The binder covers a patch of a Rieske domain-containing protein where a short, largely hydrophobic helix lies beside loops and strands bearing lysine, arginine and histidine side chains. The binder is an antibody Fv, and numbering runs sequentially along each chain shown.

Target sequence: MGEFTEVAKMDELKSGAMKKVIVQGREILLAKVGDRYYATDDRCLHMKGDLSQGKLAGTVVTCPVHGSQYDVTNGRVVRWLKGGLMSKLAGAGKTSKALTVYTVKVEDGRILVEV

Starting heavy and light chains: VH: QVQLLQGGAGLLKPSETLSLTCAVYGGSLSSDYLSWIRQPPGKGLEWIGEIDHFEVTNYNPSLESRISISVDTSKNQVFLRVRFVTAADTAVYFCSGEIESEETGDEVDIWGQGTMVTVSS VL: DIVMTQSPLSLPVTPGEPASISCRSSQSLADSDGFNLLVWYLQKPGQAPHLLIYLASHRYSGVPGRFSGSGSGTDFTLKISRVEVEDVGVYYCMQEFIIIETFGQGTKLEIK

Backbone model:
Amino acid sequence: MGEFTEVAKMDELKSGAMKKVIVQGREILLAKVGDRYYATDDRCLHMKGDLSQGKLAGTVVTCPVHGSQYDVTNGRVVRWLKGGLMSKLAGAGKTSKALTVYTVKVEDGRILVEV
Amino acid sequence: QVQLLQGGAGLLKPSETLSLTCAVYGGSLSSDYLSWIRQPPGKGLEWIGEIDHFEVTNYNPSLESRISISVDTSKNQVFLRVRFVTAADTAVYFCSGEIESEETGDEVDIWGQGTMVTVSS
Amino acid sequence: DIVMTQSPLSLPVTPGEPASISCRSSQSLADSDGFNLLVWYLQKPGQAPHLLIYLASHRYSGVPGRFSGSGSGTDFTLKISRVEVEDVGVYYCMQEFIIIETFGQGTKLEIK
Repeated sequence: MGEFTEVAKMDELKSGAMKKVIVQGREILLAKVGDRYYATDDRCLHMKGDLSQGKLAGTVVTCPVHGSQYDVTNGRVVRWLKGGLMSKLAGAGKTSKALTVYTVKVEDGRILVEV
Repeated sequence: QVQLLQGGAGLLKPSETLSLTCAVYGGSLSSDYLSWIRQPPGKGLEWIGEIDHFEVTNYNPSLESRISISVDTSKNQVFLRVRFVTAADTAVYFCSGEIESEETGDEVDIWGQGTMVTVSS
Repeated sequence: DIVMTQSPLSLPVTPGEPASISCRSSQSLADSDGFNLLVWYLQKPGQAPHLLIYLASHRYSGVPGRFSGSGSGTDFTLKISRVEVEDVGVYYCMQEFIIIETFGQGTKLEIK
């Protein structure tokens, strides 16, 4: 209950990179932005696309399947789908949704995540 | 009124780089994405790629190694480059986007008028 | 990639008569909320395409009411209830379901 699990070493991830890790059976997105690490659910809220296979621009991850965007620092939806007319109609009420975020710490060169 | 105004050179030799511009008027690139689409003479439409306001790009896999799309937000312009052109790249090139109107706030689906690009054989 | 297949590719019509254009996708375009991420464009002769229908059935602002879109999953239809002479051109469906967008081959509507 609330324990930290080692998911990676610091040298495994450069700034701007992402990695999917498994903690207690959960798929978690680990992202490095500058000197900080962030952890969220790995599965896109739209249709469970693998966010670790997407693109990270600053703190914003883009799902590779349908193009929804999330802020990895707080898990919130930045954009539902690719934007535009379709996304505004189909995305009504979606900007209040969020991926679960997880606490990350670094100890002795190890990246640890609490689930 | 939202407008997309296209510019760039229309006649190229094989192996040259195609460079096109798309300038946005009456709206802003700040909320959405802009795409490039091409149409060879007498043929259908082919999606080339897109760029959004985070500068995230996505490209048609068949062209990806030769394509770059970029934006200059200070000029409200999007650019397309296609390297190593051949006669197969001869087409009308369109920019297209769903742009929020400065005047009304509505999303407008808008296309540029197209630029004919001819690559000599 | 999602392949979009239109039929017919050529559609001669008498003015005042209905027209129907089919578009099929190689996989479902329906998302988990039941939205179908398909658009229809018309390209009139000598012009850029312009949007007619989005989300399979929503008419874009300014598009005449004689145009309607329907269908779901993999099968979609554009209907014109009474063809007018200004409706000539090439009709394209396009999917926006996945990031890599693809068009159908086009259906050329012409007056016979």

At the start, the light chain covers target helix residues L85, M86 and L89 and reaches the target loops at H46 and H66. The heavy chain meets target K55, R79 and the beginning of the helix, and both chains form salt bridges with target K82. Every structure and binding outcome here comes from a prediction, not a measurement. Each step modifies the incumbent, the best design so far.

## Step 1: Light-chain V39I and F97E

Is predicted binding diminished in the light-chain V39I and F97E variant? Yes, greatly. Position 39 in CDR-L1 touches target M86 with either side chain. In CDR-L3, phenylalanine 97 lies against target M47 and H66, whereas glutamate hydrogen-bonds to H66 and leaves M47. Trading a ring for a partly buried charge may cost more than the bonds repay, though neither substitution is tested alone.

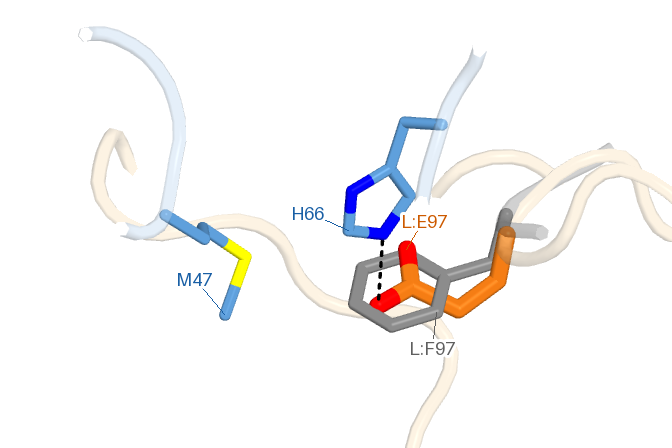
Light-chain F97E beside target M47 and H66, with the old side chain gray, the new one orange and target residues blue. The close-ups each come from a single predicted structure, whose polar contacts are dashed; some don't hold up in repeat predictions, and the text doesn't count them.

## Step 2: Heavy-chain S101D, light-chain S32D

Does the variant with heavy-chain S101D and light-chain S32D show enhanced predicted affinity over the incumbent? No, it is comparable, and the starting design stays. Heavy-chain 101 in CDR-H3 has no lasting target contact in either form. Light-chain 32 in CDR-L1 exchanges a hydrogen bond to the target H46 backbone for contact with target M47, apparently an even trade.

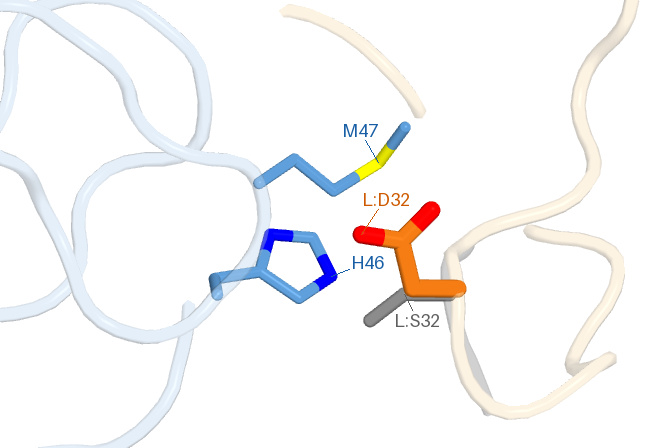
Light-chain S32D beside target H46 and M47.

## Step 3: Heavy-chain V56Y and E107D

In the model, do heavy-chain V56Y and E107D tighten or loosen the complex? They loosen it markedly. Tyrosine 56 in CDR-H2 rests on target K55, as valine does. Aspartate 107 in CDR-H3 keeps the salt bridge to target K88 but, being a carbon shorter, loses glutamate's packing against L85 and K88. Heavy-chain F54 also slips off target V78, so reduced nonpolar contact is a plausible cause.

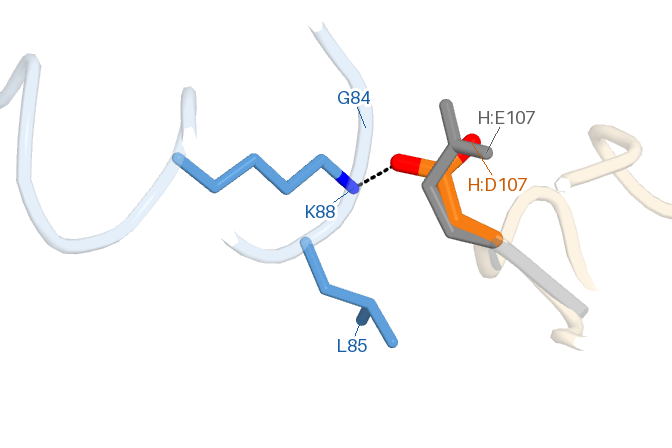
Heavy-chain E107D beside target G84, L85 and K88.

## Step 4: Light-chain S32D and E101D

Is computed binding diminished by light-chain S32D and E101D? No, it is about the same, and neither is kept. Aspartate 32 again meets target M47. In CDR-L3, the shorter acid at 101 still pairs with target K82, suggesting that this salt bridge tolerates either length.

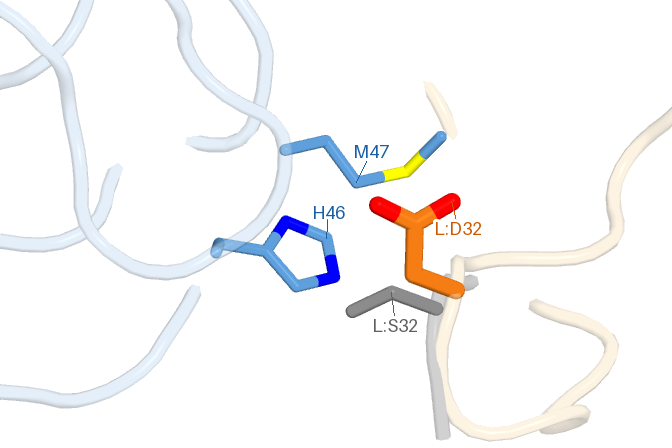
Light-chain S32D with target H46 and M47.

## Step 5: Heavy-chain E107I, light-chain E101D

Do heavy-chain E107I and light-chain E101D enhance predicted affinity? No, they diminish it. Isoleucine contacts target L85, M86 and L89 but gives up the packing and salt bridge at K88. The light-chain aspartate keeps its bridge to target K82 and is tolerated in step 4, so suspicion falls on the isoleucine in this setting.

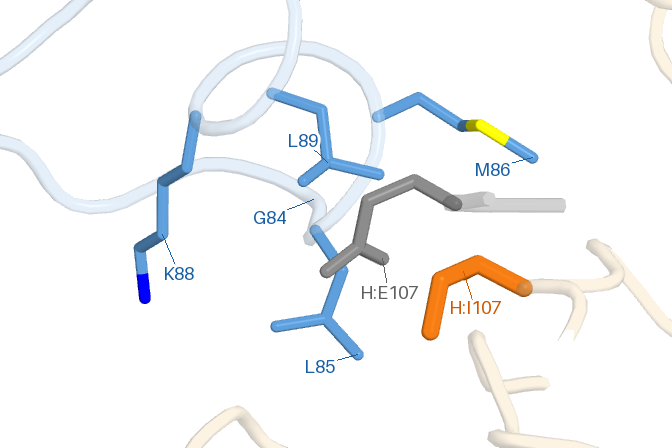
Heavy-chain E107I among target L85, M86, K88 and L89.

## Step 6: Light-chain A30M and L55Y

Do light-chain A30M and L55Y tighten or loosen the modelled complex? They loosen it considerably. Position 30 in CDR-L1 only grazes target M47 either way. Tyrosine 55 in CDR-L2 retains leucine's contacts with target M86 and L89, adding A90 and a hydrogen bond to the M86 backbone. These contacts do not explain the decline.

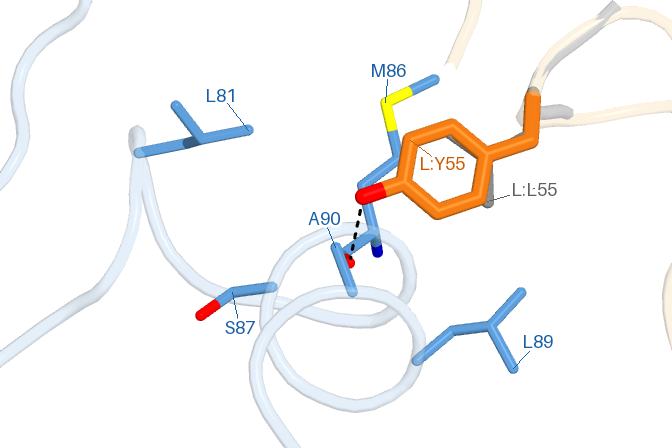
Light-chain L55Y near target M86, L89 and A90.

## Step 7: Heavy-chain D32L, light-chain S32Y

Is predicted binding diminished with heavy-chain D32L and light-chain S32Y? No, it is enhanced, and both substitutions enter the incumbent. In CDR-H1, aspartate touches target G83 and hydrogen-bonds to the G84 backbone, while leucine finds no stable partner. The light-chain tyrosine drops serine's bond to target H46 and settles against M47. Nearby, light-chain D31 also reaches target M47, and heavy-chain E50 and N58 gain contacts with target K82 and K55, respectively.

Aromatic rings pair well with methionine, which may explain why this result differs from those with aspartate at light-chain 32. The credit, however, belongs to the pair.

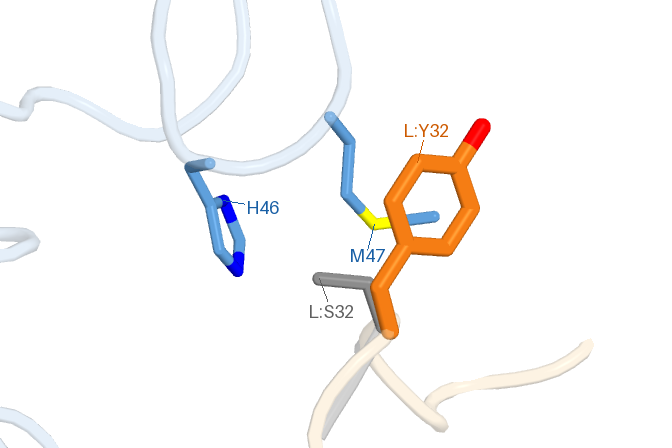
Light-chain S32Y beside target H46 and M47.

## Step 8: Light-chain A30Q and F35Y

Does the light-chain A30Q and F35Y variant show enhanced computed affinity over the incumbent? No, it is comparable, so the incumbent stands. Glutamine 30 remains at the fringe of target M47. Tyrosine 35 in CDR-L1 keeps phenylalanine's contact with target A90 and adds L89, suggesting that either ring suits this end of the helix.

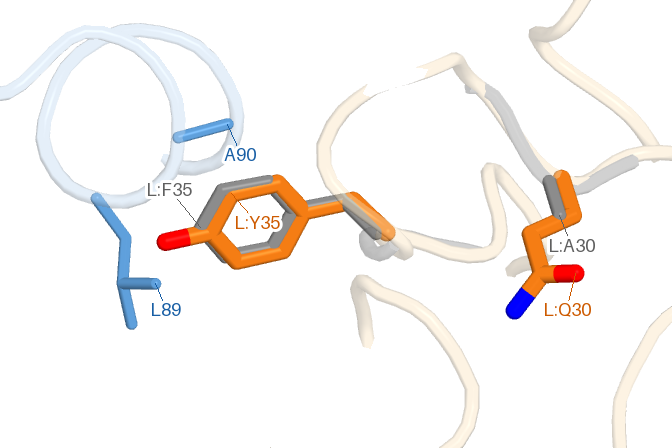
Light-chain F35Y and A30Q, with target L89 and A90.

## Step 9: Heavy-chain E107I, light-chain L37P

In the model, do heavy-chain E107I and light-chain L37P tighten or loosen the complex? They tighten it, and both are carried forward. Isoleucine forfeits the salt bridge to target K88 but preserves glutamate's packing against G84, L85 and K88. Proline 37 in CDR-L1 stays on target M86 and releases L81.

Compare step 5, where the same isoleucine sits differently and the design fares worse. Proline's rigid backbone may reshape the fit, or the step 7 substitutions may matter. The value of E107I seems to depend on its company.

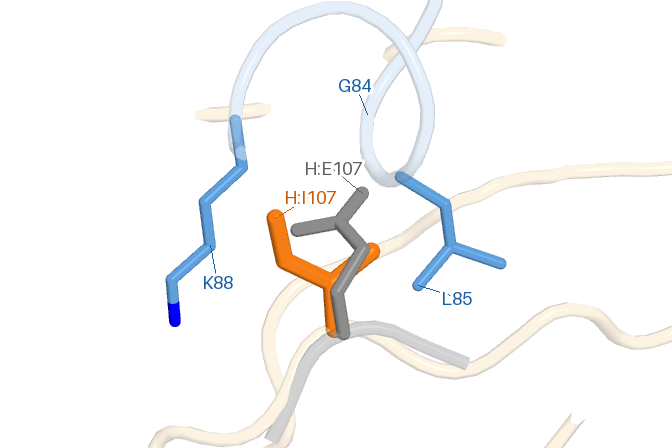
Heavy-chain E107I beside target G84, L85 and K88.

## Step 10: Light-chain Y54P and I98N

Is predicted binding diminished in the light-chain Y54P and I98N variant? Yes, it is. Framework tyrosine 54 covers target L85 and L89, while proline reaches only L89. Position 98 in CDR-L3 merely brushes target V65, H66 and K82 before and after. Uncovering L85 may be the cost, though proline could also distort the framework.

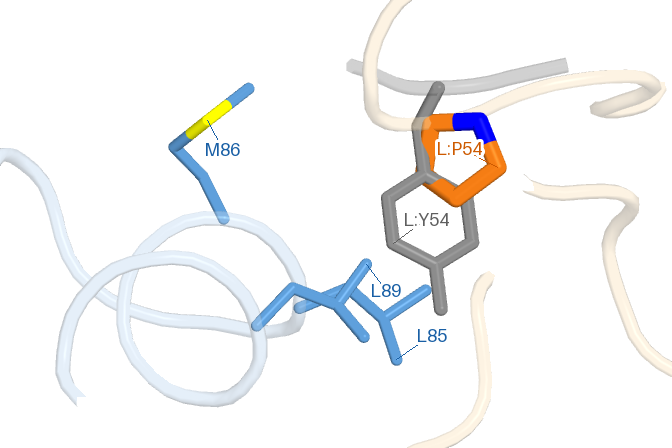
Light-chain Y54P near target L85, M86 and L89.

## Step 11: Light-chain I98T and I99P

Do light-chain I98T and I99P enhance expected affinity? No, they diminish it sharply. Threonine 98 gains a hydrogen bond from its backbone to target K82. Proline 99 keeps isoleucine's bond to K82, but the backbone-to-backbone bond with target V65 gives way to simple contact. Proline has no amide hydrogen to donate, which probably contributes to the loss.

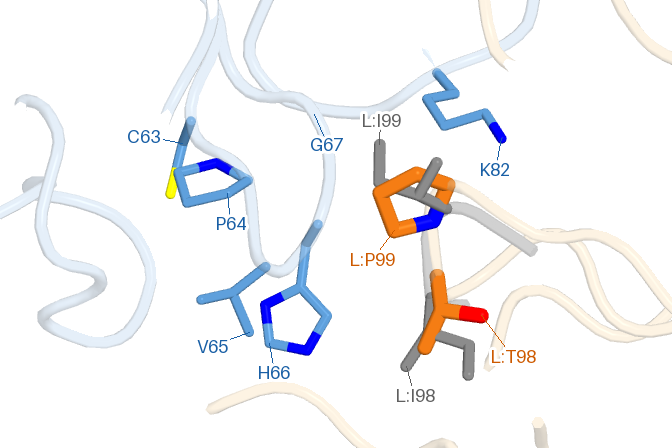
Light-chain I99P and I98T, with target P64, V65, H66 and K82.

## Step 12: Heavy-chain Y33V and F54N

Do heavy-chain Y33V and F54N tighten or loosen the computed complex? They loosen it greatly. Tyrosine 33 in CDR-H1 lies over target K82 and G83, while valine scarcely reaches the target. Phenylalanine 54 in CDR-H2 covers target V60, Q69 and V78, where asparagine offers just a hydrogen bond to Q69. Both sites appear to reward a broad ring.

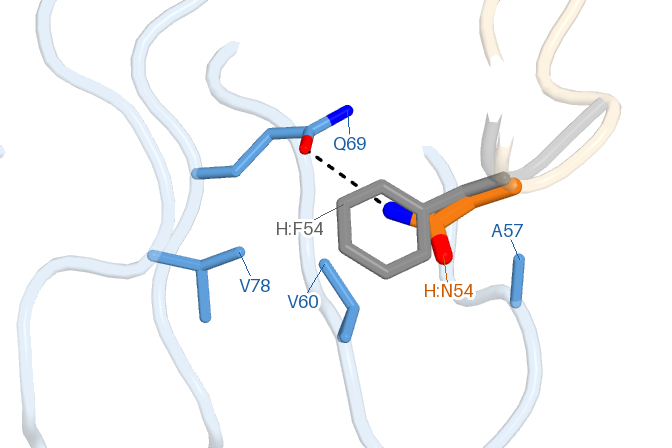
Heavy-chain F54N near target V60, Q69 and V78.

## Step 13: Heavy-chain F54N, light-chain P37H

Is modelled binding diminished with heavy-chain F54N and light-chain P37H? Yes, severely. Asparagine again bonds to target Q69 and abandons the two valines. Histidine keeps proline's contact with target M86 and adds L81. Heavy-chain Y33 is intact here, which strengthens the case that the phenylalanine matters, although removing the proline may also hurt.

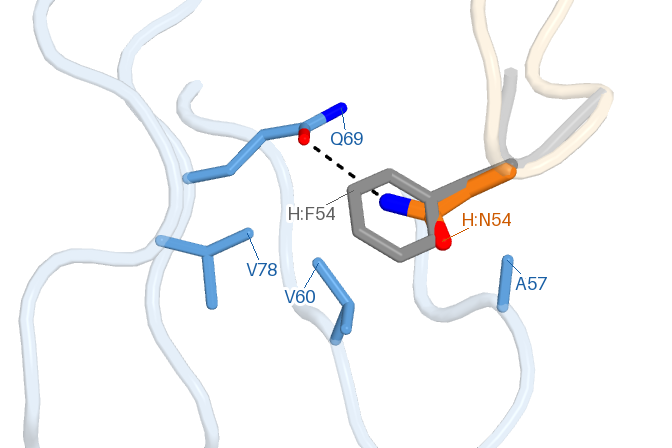
Heavy-chain F54N with target A57, V60, Q69 and V78.

## Step 14: Light-chain D31S and Y32L

Does the light-chain D31S and Y32L variant show enhanced predicted affinity? No, it is much diminished. Serine 31 loses aspartate's hydrogen bond to target H46. Leucine 32 stays on target M47 and adds packing and a backbone bond with H46, but light-chain F35 comes away from target L89 and A90. The pair may shift CDR-L1 off the helix.

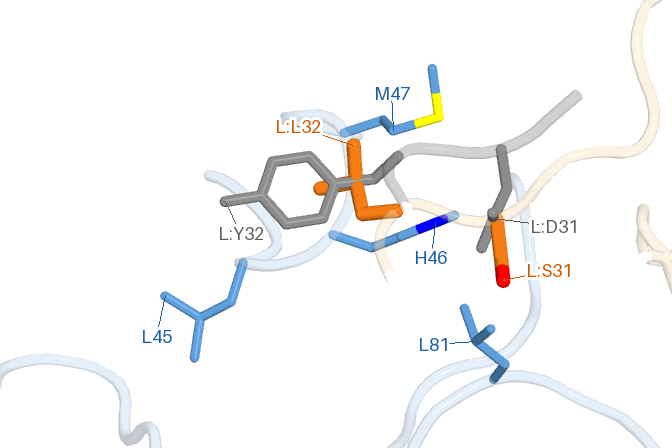
Light-chain Y32L and D31S, with target H46, M47 and L81.

## Step 15: Heavy-chain Y33D and F54S

In the model, do heavy-chain Y33D and F54S tighten or loosen the complex? They loosen it substantially. Aspartate 33 touches target L85 in place of K82 and G83, and serine 54 keeps none of the contacts with target V60, Q69 and V78. As in step 12, small side chains seem unable to replace the rings, even with an acid placed near a basic surface.

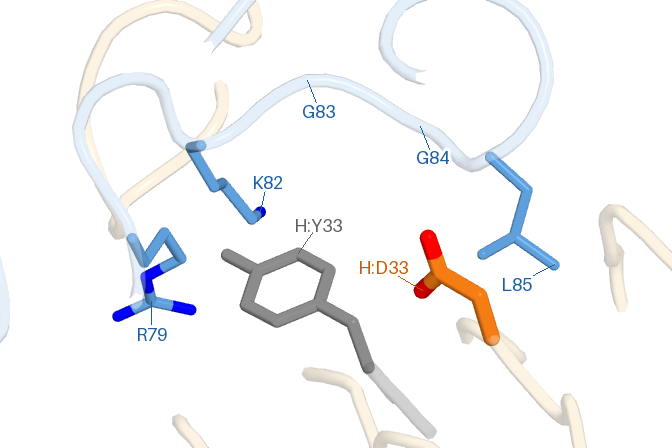
Heavy-chain Y33D near target R79, K82, G83 and L85.

## Step 16: Light-chain Y54N and I99T

Is computed binding diminished by light-chain Y54N and I99T? Yes, it is. Threonine 99 preserves the backbone bonds with target V65 and K82 and adds a hydrogen bond to the P64 backbone. Asparagine 54, however, hardly reaches target L85 and L89, and light-chain L55 loses target M86. Thinner coverage of the helix is the likelier cause, in line with step 10.

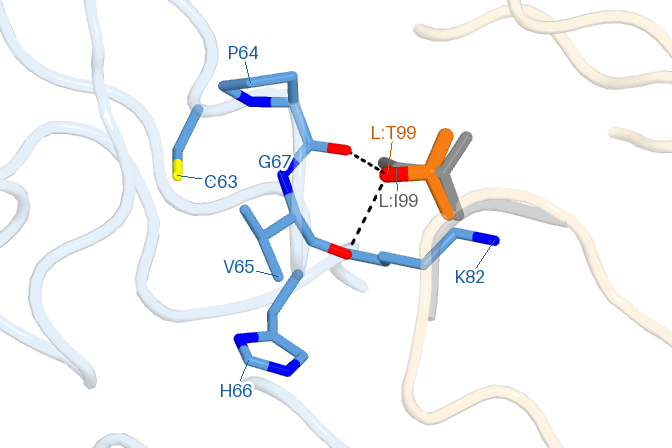
Light-chain I99T beside target P64, V65, H66 and K82.

## Step 17: Heavy-chain E98L, light-chain F35W

Do heavy-chain E98L and light-chain F35W enhance predicted affinity over the incumbent? No, they diminish it greatly. Glutamate 98 in CDR-H3 hydrogen-bonds to the backbone of target G84 and L85, at the start of the helix, where exposed amides welcome an acid. Leucine packs there but cannot make those bonds. Tryptophan 35 contacts target M86 instead of L89 and A90, and light-chain D33 loses its salt bridge to target K94. Either substitution could be responsible.

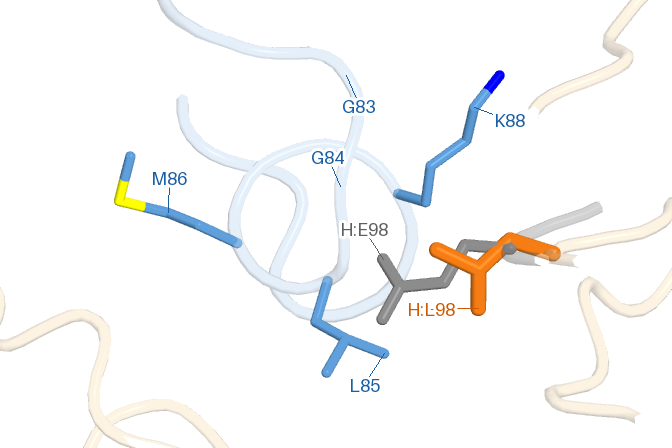
Heavy-chain E98L beside target G84, L85 and K88.

## What the predictions favor

The best design carries heavy-chain D32L and E107I with light-chain S32Y and L37P, and is predicted to bind far better than the start.

Final heavy and light chains: VH: QVQLLQGGAGLLKPSETLSLTCAVYGGSLSSLYLSWIRQPPGKGLEWIGEIDHFEVTNYNPSLESRISISVDTSKNQVFLRVRFVTAADTAVYFCSGEIESEETGDIVDIWGQGTMVTVSS VL: DIVMTQSPLSLPVTPGEPASISCRSSQSLADYDGFNPLVWYLQKPGQAPHLLIYLASHRYSGVPGRFSGSGSGTDFTLKISRVEVEDVGVYYCMQEFIIIETFGQGTKLEIK

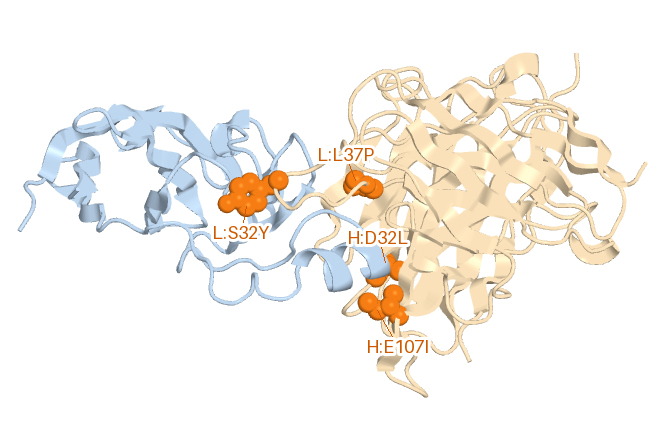
The whole final complex, with the target pale blue, the binder pale orange and side chains that differ from the start as orange spheres.

Because the substitutions come in pairs, preferences at single positions are inferences. Along the target helix, the predictions favor nonpolar cover for L85, M86, L89 and A90, supplied by light-chain P37, Y54, L55 and a phenylalanine or tyrosine at 35. The start of the helix appears to want an acid, heavy-chain E98. Isoleucine at heavy-chain 107 is favored only in the design that also has light-chain P37 and the step 7 pair.

Away from the helix, the predictions favor rings: heavy-chain F54 over target V60, Q69 and V78, heavy-chain Y33 over target K82 and G83, and light-chain Y32 against target M47. Acids complete the interface, with heavy-chain E50 and light-chain E101 at target K82, heavy-chain D52 at target R79, and light-chain D31 and D33 at target H46 and K94. Light-chain 99 should keep a backbone amide free to bond with target V65.

The predictions argue against small replacements for the aromatic residues, proline at light-chain 99, and a nonpolar residue at heavy-chain 98. Extra bulk and new hydrogen bonds are no guarantee of tighter modelled binding, especially when they displace existing packing.